An arginine sits on one strand of the target, a DUF4369 domain-containing protein from Bacteroidales, with two phenylalanines of an antibody Fv resting against it. All structures and binding outcomes here are computed, not measured.

Target: MKRFILFLAILSICGSAYSQKITKNEKDAFTGSHVIETSYVTLSDGLTCSIRSVNGIHILLVSFNGGDEIYTMEKNAQFMFLLQNDSIVTLANLEDAVGEYRSLNVGSTYISHFLLKTKYDLSEEQIHELQTHKISNVRFYTTDGYIERKVSEKNAKKLLKLFNLINVSSVES

Starting antibody: VH: QVQLVQSGAEVKKPGASVKVSCKASGYTFTLYDMHWVRQAPGQGLEWMGYINQNNGFKKYNEKFKGKATMTSDTSASTAYMELSSLRSDDTAVYYCARKEFFYPDRTYWGQGTTVTVSS VL: DIVMTQSPSTLSASVGDRVTITCKASQSILGYLAWYQQKPGKAPKLLISDASSLQSGVPSRFSGSGSGTEFTLTISSLQPDDFATYFCQQHYGSSLTFGQGTKLEIK

Predicted complex (target, then binder):
């Protein structure tokens, strides 16, 4: 029980909705922009992603649990998906990002870590690839070198569903 | 078949240098990083660093900065590791290893190169 | 930096014994740990990735478990071919670090 609760807390401090759904679909009253957001979905332990769209421009949001280490990704540093058809989708970090301190109480256990949040533009071609082929692995480049993670078949299916939410949301507009 | 064939054993005196080679075959050399790992007699494995064969980026274990220099010749599909200012505690077996991009469970090892530093 | 510590350093055992080897990380590495086997004069051979995922062709008597900071490699019924040195390695961070190794010797 404690190990399961700890595992969930490590995956996401922002509250993890591990189900793939639209969490925001509205018109911003101030700017007039149509904003769509999804739940966060797990890529691997300590690595989650979500999609935010503004007027049909799609951004992948990624959160990485760095543990006790402060990780940095520079602007234009690469984040790569290996797809199950052996093709690679390469994304470029939109802005410098530095791991930020987070803490959480889970029952009687205190958990702290540095959370790295990064953002990436998704082109229409990249979205199509991610809607068509399941992810098998990821790699991203920090200033301390690269980090690689395997994506389980279970999570790959959920991620495929996540990327396919975008087309349904676009039609609603 | 993926193969990594390393150069033969070397005996060196303190203060000398040595350059170990690792010739790769059975795959596209530039698509994969090459790692170097050493093992001193009776000791564990020590990761020394890697070189990205696609763009030449290198990362060294801090312990080996200034001691080791990793290079490659992409036209010959060959990685090199040079050790400078050899001391007796540099005596070890040196391995090259190739990991599959994204697959930590797909590691190919060279046969190892024994470097002996003695007076 | 992530430091990996193995115990014991040497383990004496007989054929048929159940043996366990422990690896501790200096900080949580979640489940990103591998186990290697090395025989004298040979390159290391990967046995287990992601703490518990058995490599193809590795006998089912090998198993791995653990998460966070503590991990174990278990051999359920030791065979003559299993006398070797075993290493853990973390894949959580950008550096690849190894435990110091556990030499499994015949009693």
């Amino acid at each position: 029980m404690k190990r399961f609760i700890l595992f969930l807390a490590i995956l996401s401090i922002c509250g993890s909705a591990y189900s793939q759904k639209i969490t925001k679909n509205e018109k911003d009253a101030f700017t007039g922009s149509h904003v769509i957001e999804t739940s966060y979905v797990t890529l691997s332990d300590g690595l989650t992603c979500s999609i935010r769209s503004v007027n049909g421009i799609h951004i992948l949001l990624v959160s990485f649990n760095g543990g006790d280490e402060i990780y940095t990704m520079e602007k234009n540093a690469q984040f790569m998906f290996l797809l199950q058809n052996d093709s690679i989708v390469t994304l470029a970090n939109l802005e410098d990002a530095v791991g930020e301190y987070r803490s959480l109480n889970v029952g009687s256990t205190y958990i702290s870590h540095f959370l790295l949040k990064t953002k990436y533009d998704l082109s229409e071609e990249q979205i199509h690839e991610l809607q068509t082929h399941k992810i098998s692995n990821v790699r991203f480049y920090t200033t301390d070198g690269y980090i690689e993670r395997k994506v389980s078949e279970k999570n790959a299916k959920k991620l495929l569903k996540l990327f396919n939410l975008i087309n349904v949301s676009s039609v609603e507009s | 078949q993926v193969q990594l064939v390393q150069s033969g054993a070397e005996v060196k005196k303190p203060g000398a240098s040595v350059k170990v080679s690792c010739k790769a075959s059975g795959y596209t050399f530039t698509l994969y990083d090459m790692h170097w790992v050493r093992q001193a007699p009776g000791q564990g494995l020590e990761w020394m660093g890697y070189i990205n064969q696609n763009n030449g980026f290198k990362k060294y274990n801090e312990k080996f900065k200034g001691k080791a220099t990793m290079t490659s010749d992409t036209s010959a599909s060959t990685a090199y590791m040079e050790l400078s200012s050899l001391r007796s505690d540099d005596t070890a077996v040196y391995y090259c290893a190739r990991k599959e991009f994204f697959y930590p469970d797909r590691t190919y090892w060279g046969q190892g190169t024994t470097v002996t530093v003695s007076s | 930096d992530i430091v990996m510590t193995q115990s014991p350093s040497t383990l004496s055992a007989s054929v048929g014994d159940r043996v366990t080897i422990t690896c501790k990380a200096s900080q949580s590495i979640l489940g990103y740990l591998a186990w290697y086997q090395q025989k004298p004069g040979k390159a290391p051979k990967l046995l287990i990735s992601d703490a518990s995922s058995l490599q193809s062709g590795v006998p089912s008597r090998f198993s791995g478990s653990g998460s966070g900071t503590e991990f174990t490699l278990t051999i359920s019924s030791l065979q003559p071919d299993d006398f070797a040195t075993y290493f853990c390695q973390q894949h959580y961070g950008s550096s690849l670090t190894f435990g110091q190794g556990t030499k499994l010797e015949i009693k």

Numbering runs sequentially along each chain. Antibody residues are marked heavy or light, and unmarked residues belong to the target. The arginine is R139, and its partners are heavy F101 and F102. Each variant is compared with the parent sequence, the best design so far.

## Variant 1: heavy F57Q and Y103H

For the heavy F57Q and Y103H variant, predicted affinity rises. In CDR-H2, heavy F57 has no stable partner, whereas glutamine lies against Y141 and hydrogen bonds to the T142 backbone, plausibly a better match for this loop. In CDR-H3, histidine keeps little of the tyrosine's contact with L82. The pose also shifts, bringing heavy D33 and Y50 onto Y141, so credit cannot be assigned. Both substitutions enter the parent sequence.

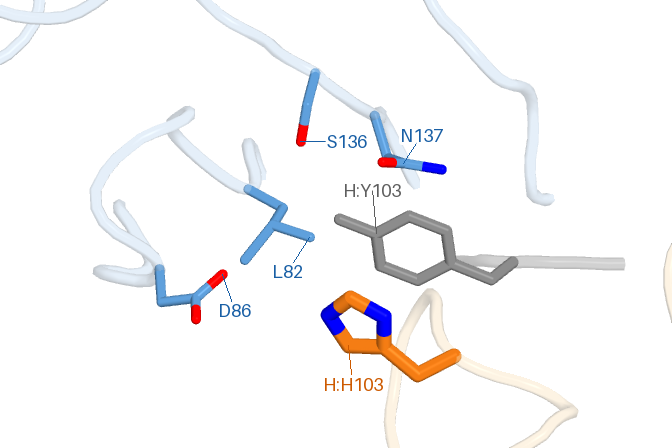
Heavy Y103H near L82 and D86, with the old side chain gray, the new one orange and target residues blue. Each close-up shows one of several predicted models, with close polar atoms joined by dashes; the text follows the consensus of the predictions, so the two can differ.

## Variant 2: heavy F102K and light S94I

Introducing heavy F102K and light S94I sharply decreases predicted affinity. In the parent sequence, heavy F102 rests on N137 and E148, and light S94 hydrogen bonds to the Y146 backbone. The variant cannot be placed reliably, so losing the ring or the hydroxyl is only a possible cause. Neither substitution is kept.

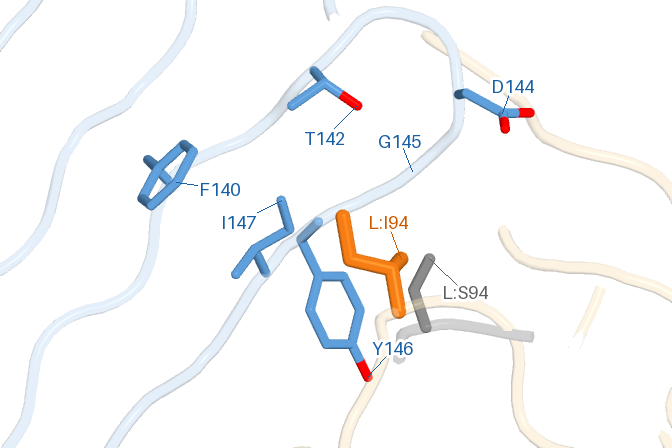
Light S94I, overlaid on the parent pose near G145 and Y146.

## Variant 3: heavy F102Y and light D50K

After heavy F102Y and light D50K, a large loss in affinity is expected. Tyrosine adds a hydroxyl to a packed ring, while lysine reverses the charge of light D50, which forms a salt bridge with K150. Repulsion is plausible, but there is no dependable pose to check. The parent sequence stands.

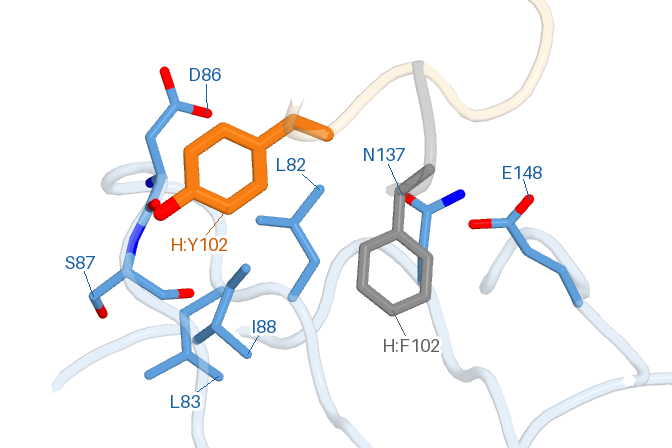
Heavy F102Y, overlaid on the parent pose near L82, N137 and E148.

## Variant 4: heavy Q57H and H103Y

The heavy Q57H and H103Y variant is predicted to bind far less readily. Its placement is uncertain. Since the starting antibody accommodates heavy Y103, suspicion falls on losing the glutamine's contacts with Y141 and T142, though that change is not isolated. Both substitutions are dropped.

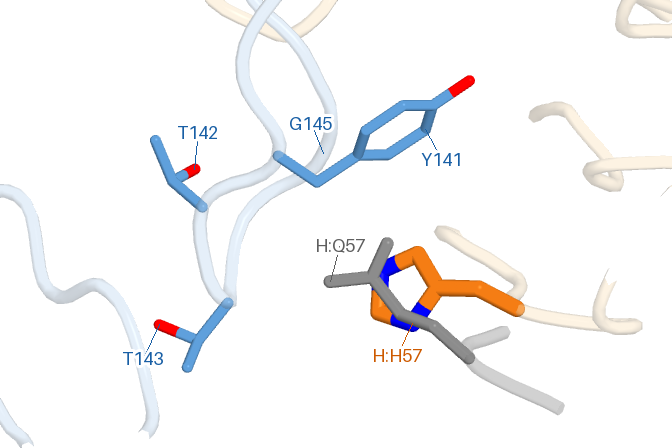
Heavy Q57H beside Y141 and T142.

## Variant 5: heavy Q57N and light S94Y

For heavy Q57N with light S94Y, predicted affinity stays about level. Asparagine, one carbon shorter, loses the glutamine's contacts. Light Y94 still lies against G145 and Y146, but lacks the serine's hydrogen bond. Either these bonds matter little or the larger ring compensates. The parent sequence is retained.

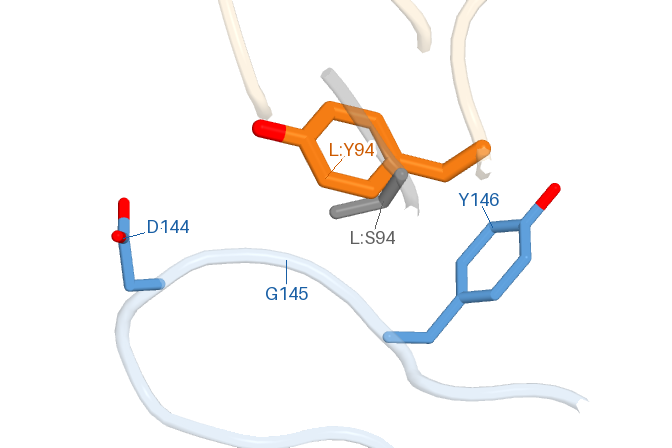
Light S94Y beside D144, G145 and Y146.

## Variant 6: heavy D33M and Q57Y

Introducing heavy D33M and Q57Y greatly lowers computed affinity. Heavy D33, in CDR-H1, makes a salt bridge with R139 and a hydrogen bond to Y141, roles ill suited to methionine. Tyrosine meanwhile adds bulk beside T142. With no trustworthy pose, either could be responsible, and neither is kept.

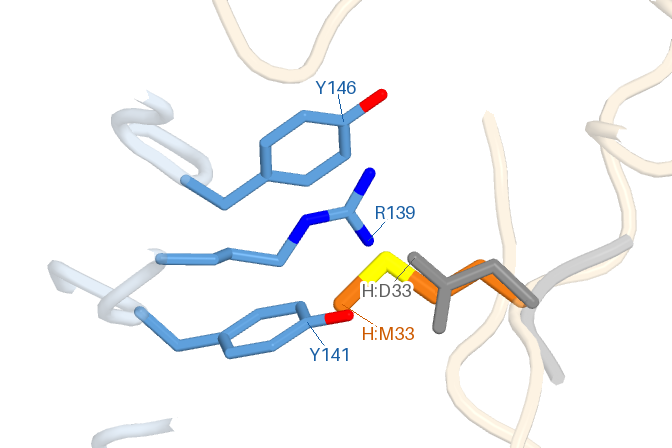
Heavy D33M, overlaid on the parent pose near R139, Y141 and Y146.

## Variant 7: light Y32R and Y92F

After light Y32R and Y92F, expected affinity roughly matches the parent sequence. Light Y32 leans on R149, while its replacement only grazes K150. Light Y92 just brushes R149, and phenylalanine finds no lasting contact. These tyrosines seem to contribute little in this pose, and the parent sequence is unchanged.

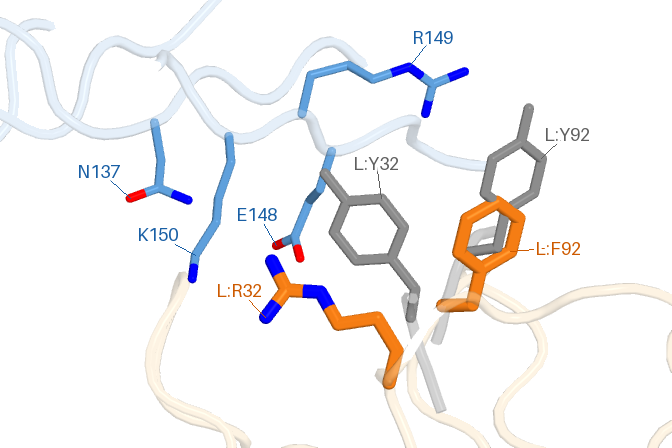
Light Y32R and Y92F near R149 and K150.

## Variant 8: heavy K59Y and F102H

The heavy K59Y and F102H variant is predicted to bind less readily. Tyrosine lies against D144 and G145 but gives up the lysine's salt bridge with D144. Histidine, smaller and more polar than phenylalanine, loses E148 and scarcely reaches N137. Both losses may contribute, and the variant is set aside.

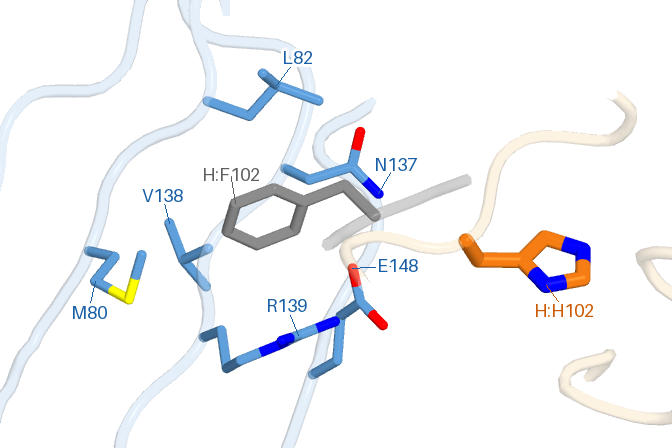
Heavy F102H among M80, L82, N137 and E148.

## Variant 9: heavy N52A and F101I

For the heavy N52A and F101I variant, modelled affinity rises. Alanine trades a hydrogen bond to Q78 for packing against Y141, and isoleucine keeps R139 while leaving M80. Nearby, heavy N54 gains a hydrogen bond to Y141 and heavy N55 one to Q78, as heavy D33 and Y50 release Y141. The smaller alanine may let CDR-H2 resettle, but the gain belongs to the pair. Both join the parent sequence.

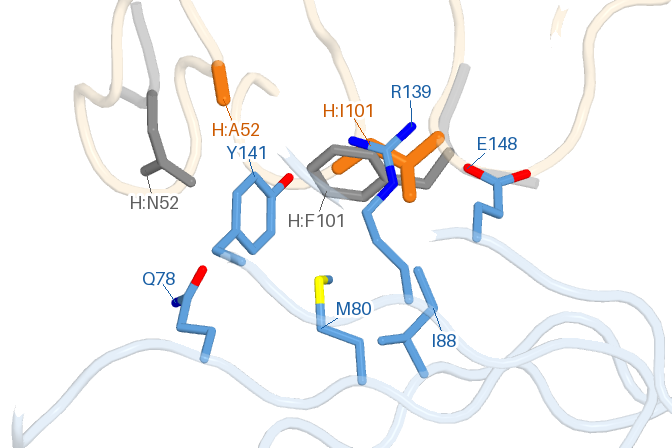
Heavy N52A and F101I near Q78, M80, R139 and Y141.

## Variant 10: heavy K58T and H103R

Introducing heavy K58T and H103R greatly increases predicted affinity. Where histidine only skims L82, the longer, positively charged arginine reaches D86 and forms a salt bridge. Heavy position 58 has no persistent target contact before or after, so the bridge is the likelier explanation, though an indirect effect of threonine remains possible. Both are carried forward.

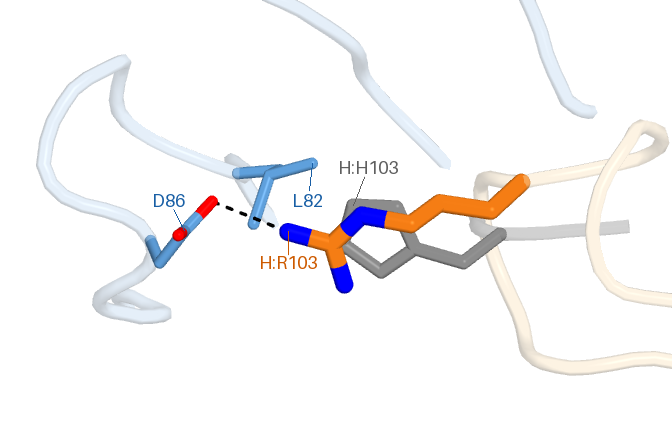
Heavy H103R beside L82 and D86.

## Variant 11: light Y32R and Y92S

After light Y32R and Y92S, a large loss in affinity is predicted. In the current parent sequence both tyrosines press against R149, and light Y32 also hydrogen bonds to the K150 backbone. The new arginine puts positive charge next to R149, while serine makes only glancing contact. The contrast with variant 7 could reflect the serine or the tyrosines' closer engagement in this parent. Neither substitution is kept.

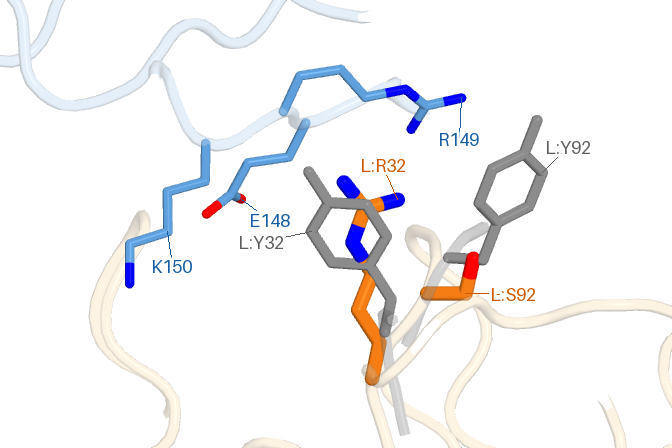
Light Y32R and Y92S beside E148, R149 and K150.

## Variant 12: heavy N54L and light Y92D

The heavy N54L and light Y92D variant is expected to bind far less readily. Leucine touches Q78 and M80 but cannot make the asparagine's hydrogen bonds to Q78 and Y141. Aspartate forms a salt bridge with R149, replacing the tyrosine's packing and backbone hydrogen bond. The new charge pair apparently cannot repay these losses, so the parent sequence stays.

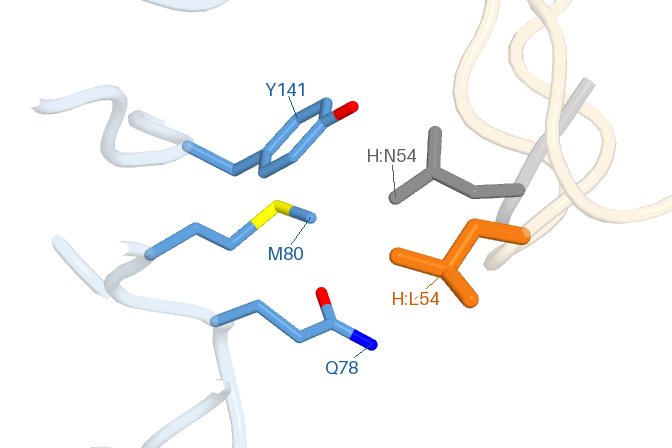
Heavy N54L near Q78, M80 and Y141.

## Variant 13: light D50S and Y92R

For the light D50S and Y92R variant, computed affinity falls. Serine removes the salt bridge with K150, and arginine replaces the tyrosine's contacts with a like charge near R149. Both make the antibody more positive opposite a basic stretch, a likely mismatch. Neither is adopted.

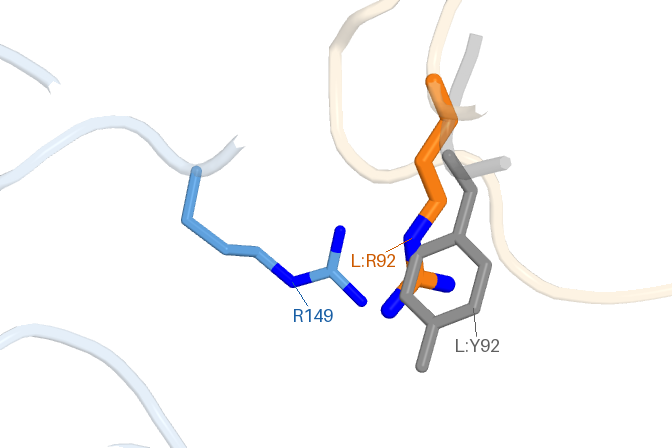
Light Y92R beside R149.

## Variant 14: heavy K59R and light Y92Q

Introducing heavy K59R and light Y92Q sharply reduces predicted affinity. Arginine still touches D144 and bonds to its backbone but loses the salt bridge, while glutamine preserves the tyrosine's contacts with R149. Hydrogen bonds around Y146 also rearrange. These modest changes do not fully explain so large a drop. The variant is discarded.

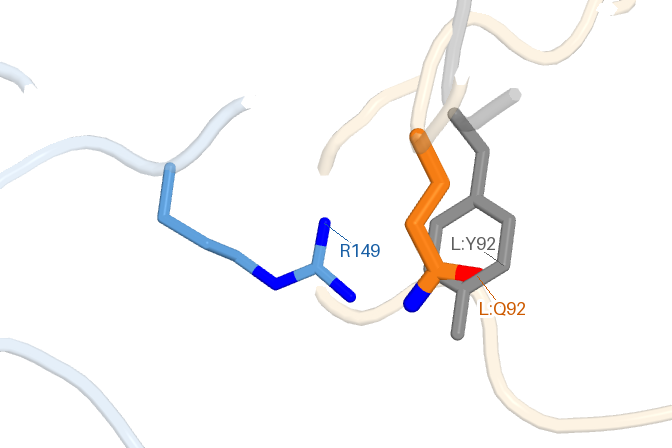
Light Y92Q beside R149.

The best design overall is variant 10, predicted to bind far more strongly than the starting antibody. It carries heavy N52A, F57Q, K58T, F101I and Y103R, with the light chain unchanged.

Final antibody: VH: QVQLVQSGAEVKKPGASVKVSCKASGYTFTLYDMHWVRQAPGQGLEWMGYIAQNNGQTKYNEKFKGKATMTSDTSASTAYMELSSLRSDDTAVYYCARKEIFRPDRTYWGQGTTVTVSS VL: DIVMTQSPSTLSASVGDRVTITCKASQSILGYLAWYQQKPGKAPKLLISDASSLQSGVPSRFSGSGSGTEFTLTISSLQPDDFATYFCQQHYGSSLTFGQGTKLEIK

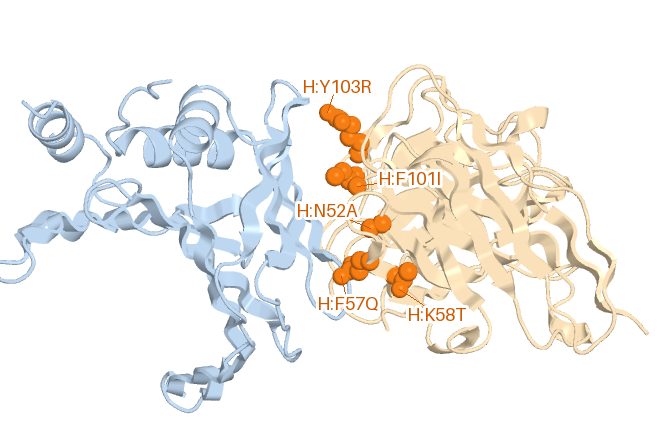
The whole final complex, with the target pale blue, the antibody pale orange and substituted side chains as orange spheres.

Against this target, the predictions favor an aromatic anchor surrounded by complementary charges. Heavy F102 is that anchor, lying among M80, L82, I88 and the stretch from N137 to R139. Around it, heavy R103 pairs with D86, heavy K59 with D144, heavy K99 with E148, heavy D33 with R139 and light D50 with K150. The favored CDR-H2 has a small residue at heavy 52 and amides at heavy 54, 55 and 57 to hydrogen bond with Q78, Y141 and the T142 backbone. Light Y32 and Y92 supply uncharged rings against R149.

The predictions disfavor more polar replacements for heavy F102, broken salt bridges, leucine at heavy 54 and, in the final pose, positive charge beside R149. Because every substitution is tested with a partner, each of these preferences is an inference about its position.